The binder covers a small sheet of strands, a neighbouring proline-rich loop, and a short helix with an acidic turn on a lipoprotein from Gemmata sp. JC673, whose sequence here may be a single domain.

Target sequence: MRLRIAFSLALAGALAVAGCGTKGDLAGGQVPVKGKVVGKEGKGVGPLAMRFYPTEPGRSNGTGESAADGTFSAKTSSTVDGLIPGKYKVTLAPLPKPGAAPVPIPAKYADESSSDLIVEVASGKDLTIELK

The starting binder is a helical, 85-residue miniprotein: DLAEFVKSQLEAENAEERAEVLKILKERAKSETLREWFEYVLKFYEERKGSSKESYEWLFKEMFKYLLKWFLEELEEEEEEEEEQ

All structures and outcomes here are computed, and none is measured. Each variant is built on the reference, the best design so far, and every substitution is in the binder.

Binder Trp37 lies along the target's Pro94–Pro102 loop and hydrogen-bonds to the Ala100 backbone, Met63 meets target Ala93, Pro94 and Pro96, and Leu10 has no lasting contact. Does Leu10→Tyr/Trp37→Val/Met63→Phe give the target a stronger partner than the reference?

Prediction: No, a much weaker one, with no reliable binding pose. Valine lacks tryptophan's broad ring and hydrogen-bond donor, a plausible cause, though the other substitutions may contribute.

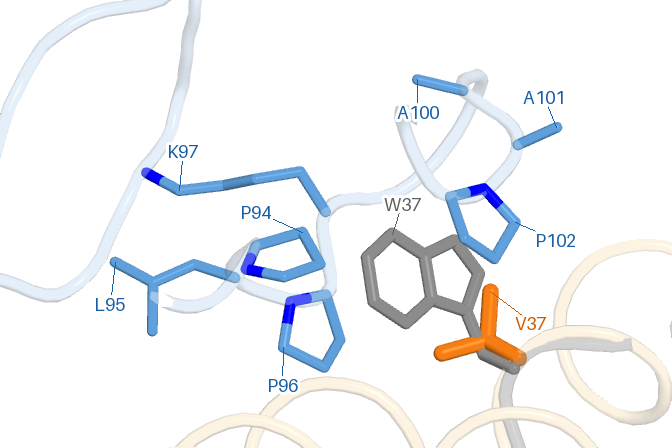
Trp37→Val is overlaid on the earlier pose near target Pro94, Pro96 and Pro102, with the old side chain gray, the new one orange and target residues blue. These views use one predicted model apiece and draw its polar contacts as dashes; the discussion ignores those that don't recur across predictions.

Binder Thr33 rests on target Ala100, Lys53 grazes target Asp111 and Ser113, and Glu54 makes no lasting contact. Where does Thr33→Glu/Lys53→Gly/Glu54→His land relative to the reference?

Prediction: Above it, becoming the new reference. Glu33 reaches target Pro98 and hydrogen-bonds to the Gly99 backbone. Binder Ser55 and Tyr56 gain backbone hydrogen bonds to target Asp111, and binder Arg48 meets target Ala110. A flexible glycine and one less negative charge may help the binder's loop settle against Asp111, but no substitution is isolated.

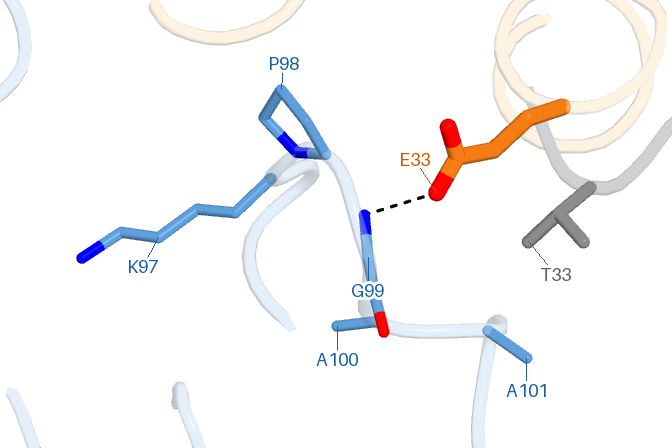
Thr33→Glu is shown beside target Pro98, Gly99 and Ala100.

Binder Trp37 still lines the target's proline-rich loop, and Arg48 leans on target Ala110. How does Trp37→Phe/Arg48→Gln affect the design?

Prediction: It probably underperforms the reference by a wide margin, and no dependable pose emerges. Phenylalanine is aromatic but smaller and cannot hydrogen-bond to target Ala100; losing arginine may also matter.

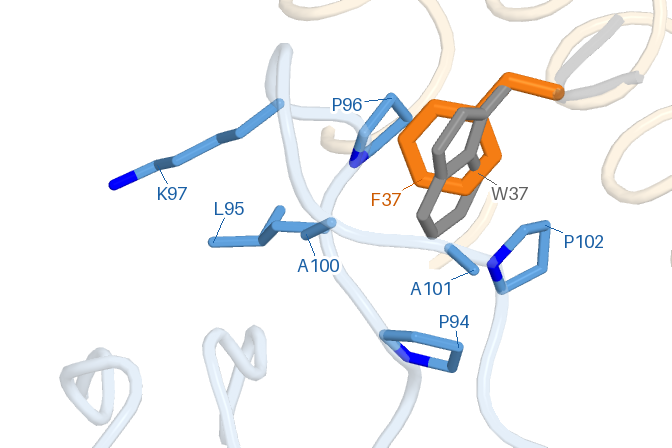
Trp37→Phe is overlaid on the earlier pose near target Pro96, Ala100 and Pro102.

Binder Leu59 nestles among target Ala49, Thr91, Leu92, Ala93 and Ala110, while Leu67 touches target Pro96. Does Leu59→Arg/Leu67→Tyr make a stronger partner?

Prediction: No, a far weaker one, which the model cannot place with confidence. Burying a charge in this largely nonpolar patch is probably costly, and tyrosine may add crowding.

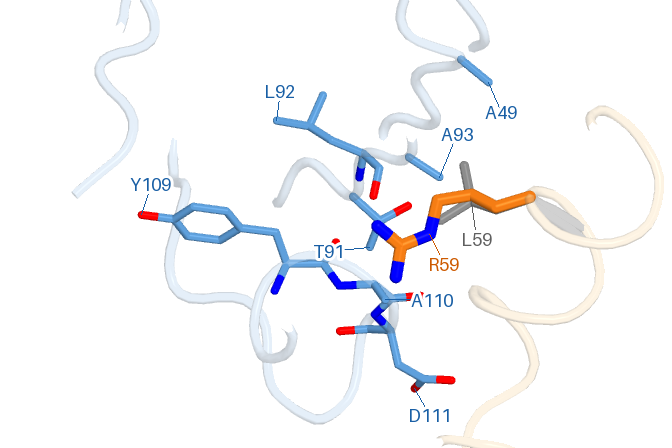
Leu59→Arg is overlaid on the earlier pose among target Ala49, Thr91, Ala93 and Ala110.

Binder Leu59 fills that same patch, while Glu76 lies off the interface. Where does Leu59→Ile/Glu76→Ala land?

Prediction: Far below the reference. Ile59 keeps target Thr91, Leu92 and Ala93 but loses Ala49 and Ala110, and binder Arg48 also leaves Ala110. Ala76 stays uninvolved. Isoleucine branches closer to the backbone, so shape seems to matter as well as hydrophobicity.

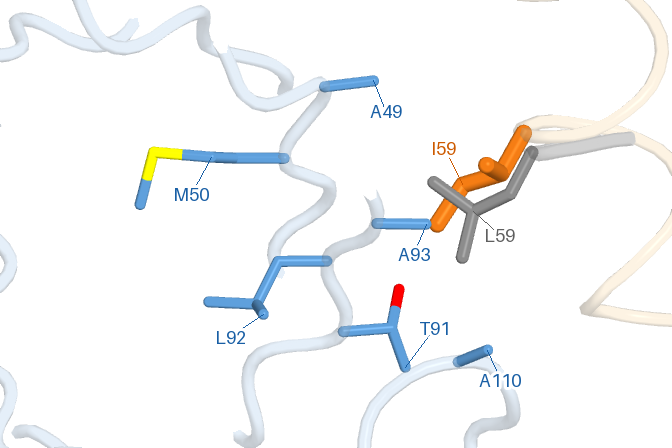
Leu59→Ile is shown among target Ala49, Thr91, Leu92, Ala93 and Ala110.

Binder Trp37 spans target Pro94 to Pro102, and Glu76 has no steady partner. What does Trp37→Leu/Glu76→Phe do?

Prediction: It probably falls well short of the reference. Leu37 touches target Pro96, Lys97, Pro98 and Pro102 without the Ala100 hydrogen bond, while Phe76 gains nothing. The binder shifts and loses its backbone bonds to target Asp111, suggesting that tryptophan helps position the whole interface.

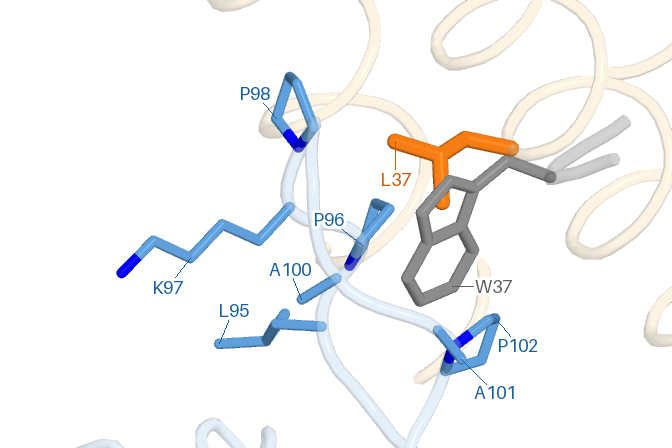
Trp37→Leu is shown near target Pro96, Lys97, Pro98 and Pro102.

Binder Glu33 engages target Pro98 and Gly99, His54 brushes target Asp111, and Met63 contacts target Ala93 and Pro96. Is Glu33→Gln/His54→Tyr/Met63→Tyr a stronger partner?

Prediction: No, a much weaker one, lacking a trustworthy pose. Both aromatic replacements of Met63 accompany this result, hinting that a rigid ring fits poorly there, although neither comes alone.

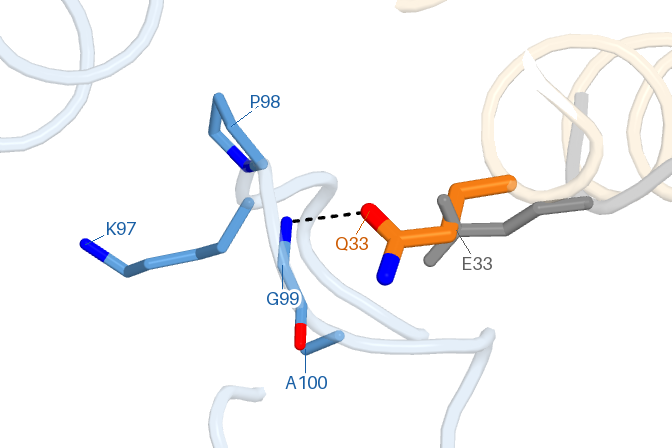
Glu33→Gln is shown beside target Lys97, Pro98, Gly99 and Ala100.

Binder Arg48 touches target Ala110, Trp58 covers target Met50, Arg51 and Thr63, and Glu80 is off the interface. Where does Arg48→Pro/Trp58→Glu/Glu80→Ala land?

Prediction: Far below the reference, with no convincing placement. Proline lacks the backbone NH that a helix needs and may distort the binder's third helix. The result cannot judge the other substitutions separately.

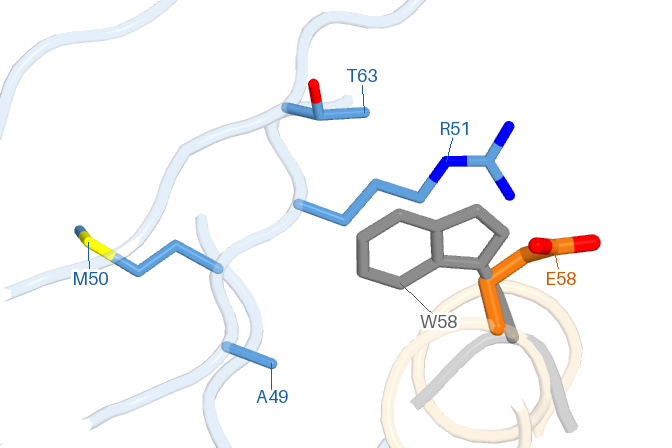
Trp58→Glu is overlaid on the earlier pose near target Met50, Arg51 and Thr63.

Binder Gly53 skims target Asp111 and Ser113, while Glu76 holds no contact. How does Gly53→Leu/Glu76→Thr affect the design?

Prediction: It probably underperforms the reference. Leu53 meets target Ser113, but binder Ser55 loses target Tyr53, and the backbone bonds from binder Ser55 and Tyr56 to target Asp111 disappear. Those bonds are also absent with lysine at 53, so the turn may favor glycine.

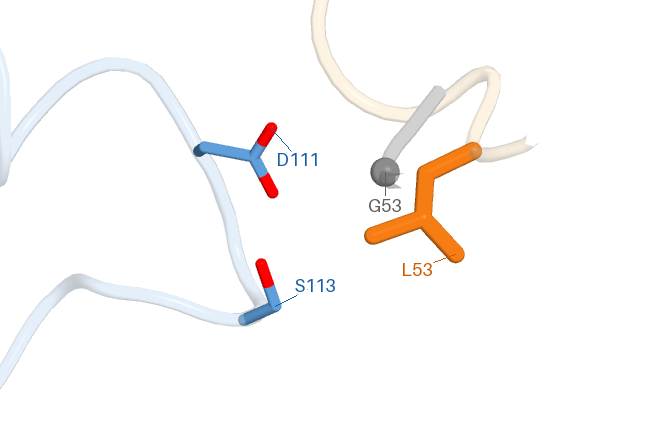
Gly53→Leu is shown beside target Asp111 and Ser113.

Binder Arg48 rests on target Ala110, Leu67 on target Pro96, and Glu80 on no target residue. Does Arg48→Ile/Leu67→Phe/Glu80→Arg give a stronger partner?

Prediction: No, a far weaker one. Ile48 meets target Ala107 instead, and Phe67 only grazes Pro96. Binder Phe44 and Ser51 gain contacts with target Pro94 and Asp111. Poorer fit at 48 or 67 is plausible, but these changes hardly explain so large a drop.

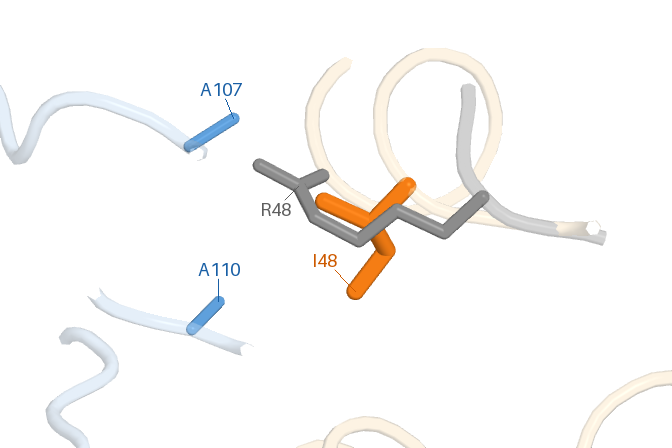
Arg48→Ile is shown near target Ala107 and Ala110.

Binder Phe44 covers target Ala93 and Ala110, and Glu62 brushes target Ala49 and Leu95. Binder Tyr66 lies against target Leu95–Lys97 and hydrogen-bonds to target Glu65. Where does Phe44→Leu/Glu62→Ala/Tyr66→Met land?

Prediction: Well below the reference. Leu44 merely skims target Pro94, Ala62 grazes Ala49, and Met66 keeps only Pro96 and Lys97. Binder Arg48 trades target Ala110 for a salt bridge with Asp111, whose bonds to the binder's backbone vanish. Losing the ring over the alanines may loosen this region.

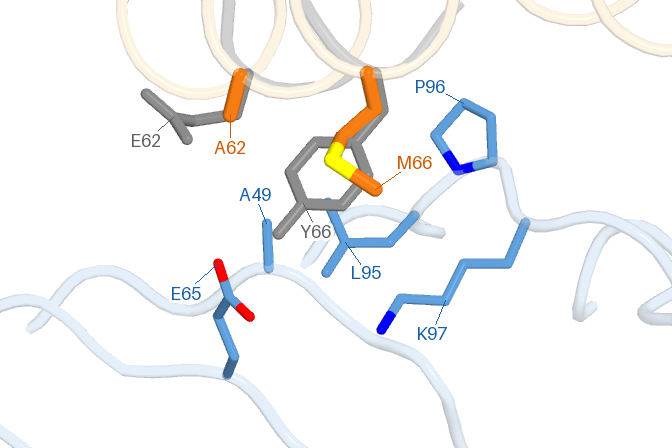
Tyr66→Met and Glu62→Ala are shown near target Ala49, Glu65, Leu95 and Pro96.

Binder Glu76 and Glu77 sit on the fourth helix without lasting target contacts. What is the effect of Glu76→Thr/Glu77→Arg?

Prediction: It probably matches the reference. Neither new side chain engages the target. Since Thr76 is tolerated here, Leu53 is the likelier cause of the earlier loss that included it.

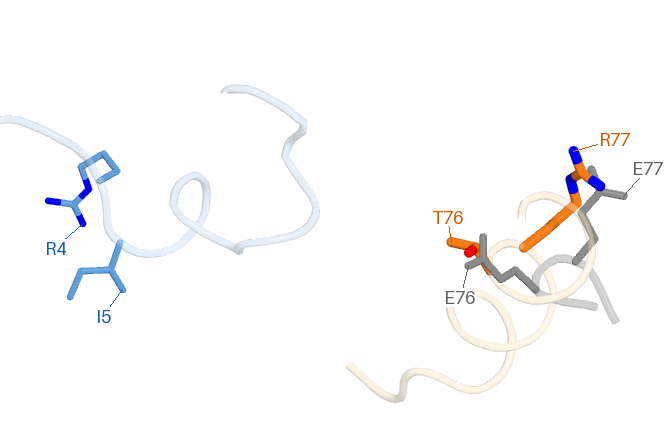
Glu76→Thr and Glu77→Arg are shown with target Arg4 and Ile5.

Binder Val41 lightly touches target Pro96, and Glu73 has no steady contact. Does Val41→Phe/Glu73→Lys make a stronger partner?

Prediction: No, a weaker one. Phe41 presses on target Pro94 and Pro96, but binder Met63 moves from target Ala93 toward Ala49 and Leu95. Binder Trp58 and Tyr66 lose target Met50 and Lys97, respectively. The added bulk seems to displace its neighbours.

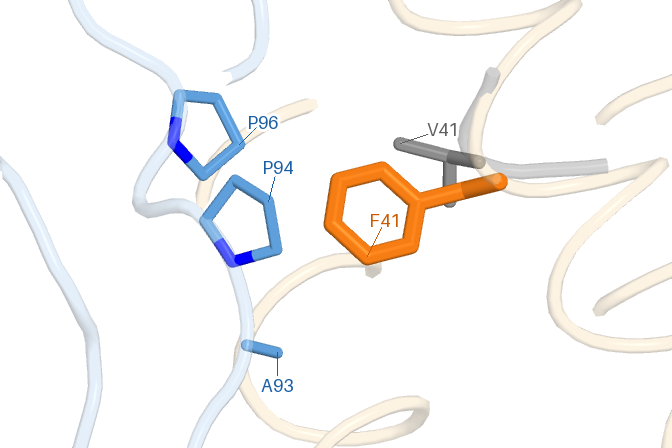
Val41→Phe is shown beside target Ala93, Pro94 and Pro96.

Binder Trp58 covers target Met50, Arg51 and Thr63, Glu62 skims target Ala49 and Leu95, and Tyr66 engages target Glu65 and Leu95–Lys97. Where does Trp58→Glu/Glu62→Met/Tyr66→Ser land?

Prediction: Above the reference, which it replaces. Glu58 lies against target Arg51, a complementary charge, and Met62 against Ala49 and Arg51. Ser66 hydrogen-bonds to the target's Pro96 backbone. Binder Leu59 gains target Met50 and Arg51, and binder His54 adds a backbone bond to target Asp111. Shedding large rings may let the helix sit closer, though the credit is shared. Glu58 also appeared with Pro48, strengthening the case against that proline.

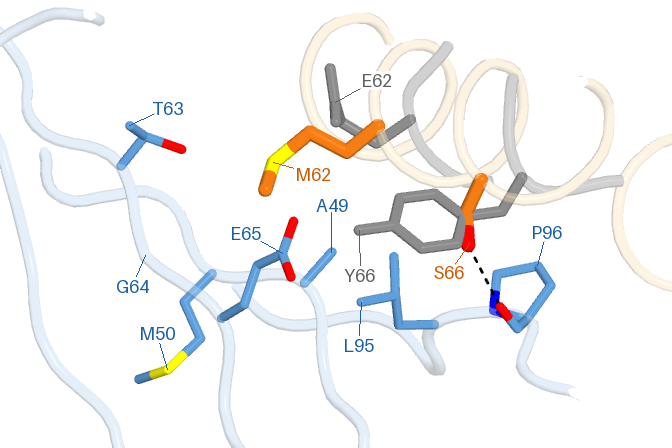
Tyr66→Ser and Glu62→Met are shown near target Ala49, Glu65, Leu95 and Pro96.

Binder Glu33 holds target Pro98 and Gly99, His54 bonds through its backbone to target Asp111, and Ser55 touches target Tyr53 and hydrogen-bonds to Asp111 and Glu112. How does Glu33→Asp/His54→Phe/Ser55→Thr affect the design?

Prediction: It probably performs on par with the reference, which stays. The shorter Asp33 loses contact, while Phe54 and Thr55 preserve the hydrogen bonds. Backbone bonds can survive side-chain changes, and threonine keeps a hydroxyl. The contact at 33 seems dispensable, unless Thr55's new contact with target Glu112 compensates.

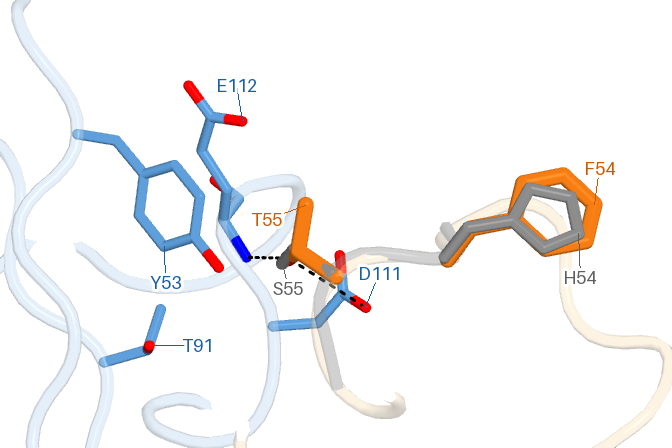
Ser55→Thr and His54→Phe are shown near target Tyr53, Asp111 and Glu112.

Binder Leu59 sits between the target's strands and Ala110, Ser66 bonds to target Pro96, and Trp70 covers target Pro96–Pro98. Is Leu59→Ile/Ser66→Val/Trp70→Phe a stronger partner?

Prediction: No, a much weaker one, in a different pose. Ile59 moves to target Pro94, Pro102 and Pro104, Val66 meets Ala93 and Pro96 without a hydrogen bond, and Phe70 makes only glancing contacts. Isoleucine again seems ill suited, though the lost hydroxyl and smaller ring may contribute.

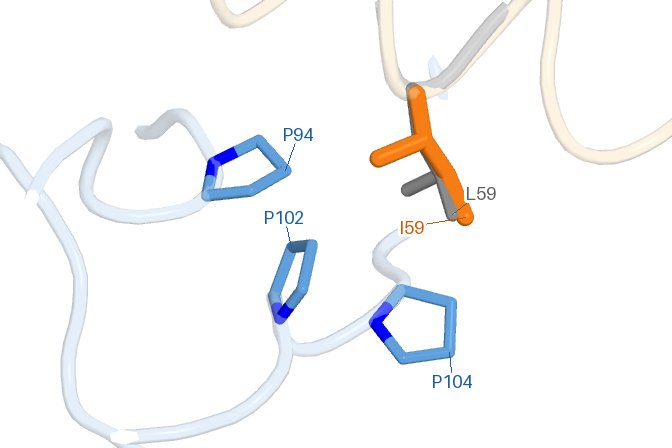
Leu59→Ile is shown with the old binder overlaid on the new pose, near target Pro94, Pro102 and Pro104.

Binder Glu33 meets target Pro98 and Gly99, Trp37 lines the target's proline-rich loop, and Phe44 covers target Ala93 and Ala110. Where does Glu33→Lys/Trp37→Met/Phe44→Met land?

Prediction: Far below the reference. Lys33 still bonds to target Gly99, but Met37 keeps only Pro96 and Pro102, and Met44 shifts to Pro94. Binder His54 and Ser55 lose their backbone bonds to target Asp111. Flexible methionines probably cannot replace the flat aromatic surfaces.

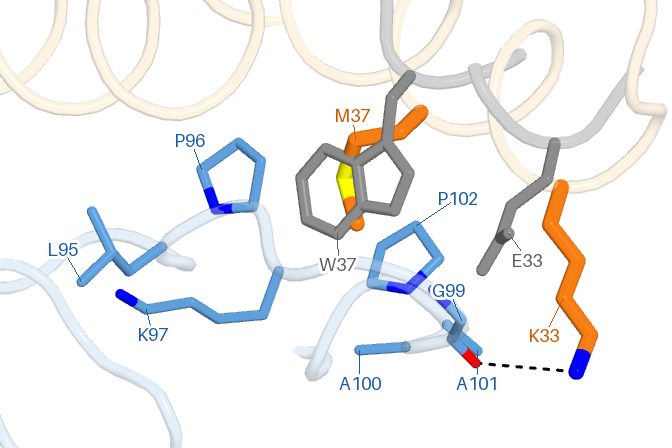
Trp37→Met and Glu33→Lys are shown near target Pro96, Gly99, Ala100 and Pro102.

Neither binder Glu36 nor Glu77 has a lasting target contact. How does Glu36→Ile/Glu77→Lys affect the design?

Prediction: It probably outperforms the reference and takes its place. Ile36 brushes target Pro102, and Lys77 stays off the interface. A nonpolar neighbour may suit that proline, but so slight a contact does not fully explain the gain.

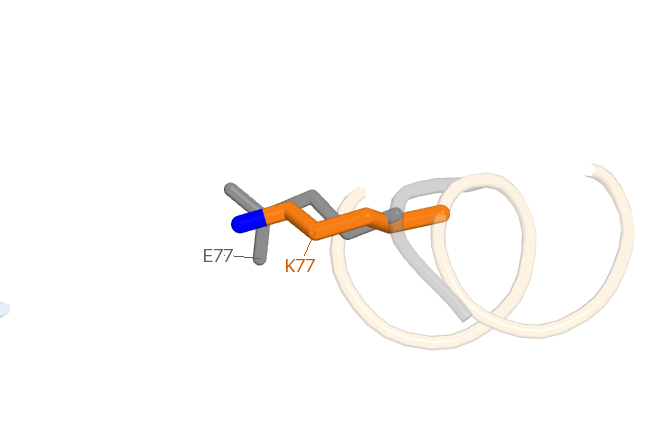
Glu77→Lys is shown with no target residue close enough to draw.

The best design carries Thr33→Glu/Glu36→Ile/Lys53→Gly/Glu54→His/Trp58→Glu/Glu62→Met/Tyr66→Ser/Glu77→Lys. It has a confidently modelled interface and is predicted to be far better than the start.

Its sequence: DLAEFVKSQLEAENAEERAEVLKILKERAKSEELRIWFEYVLKFYEERKGSSGHSYEELFKMMFKSLLKWFLEELEKEEEEEEEQ

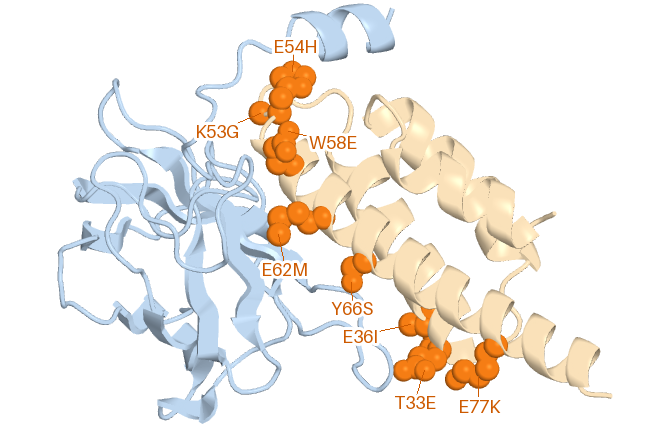
The whole final complex shows the target in pale blue and the binder in pale orange, with side chains that differ from the start as orange spheres.

Although the substitutions always come in groups, the predictions favor a consistent arrangement. The target's proline-rich loop wants broad nonpolar surfaces, above all binder Trp37 with its backbone hydrogen bond, supported by Tyr40, Met63, Leu67 and Trp70. The alanine-rich patch beside it suits leucine at binder position 59 and phenylalanine at 44, with Arg48 alongside.

Around the edges, the predictions favor glycine at binder position 53, a small hydroxyl side chain at 55, and backbone hydrogen bonds to target Asp111. Binder Glu58, Met62 and Ser66 work as a set along the target's Arg51, Ala49 and Pro96. Binder positions 33, 54, 76 and 77 allow some variation.

The predictions disfavor smaller replacements for binder Trp37 or Phe44, isoleucine or arginine at 59, proline at 48, leucine at 53, and aromatic rings at 41, 63 or 67.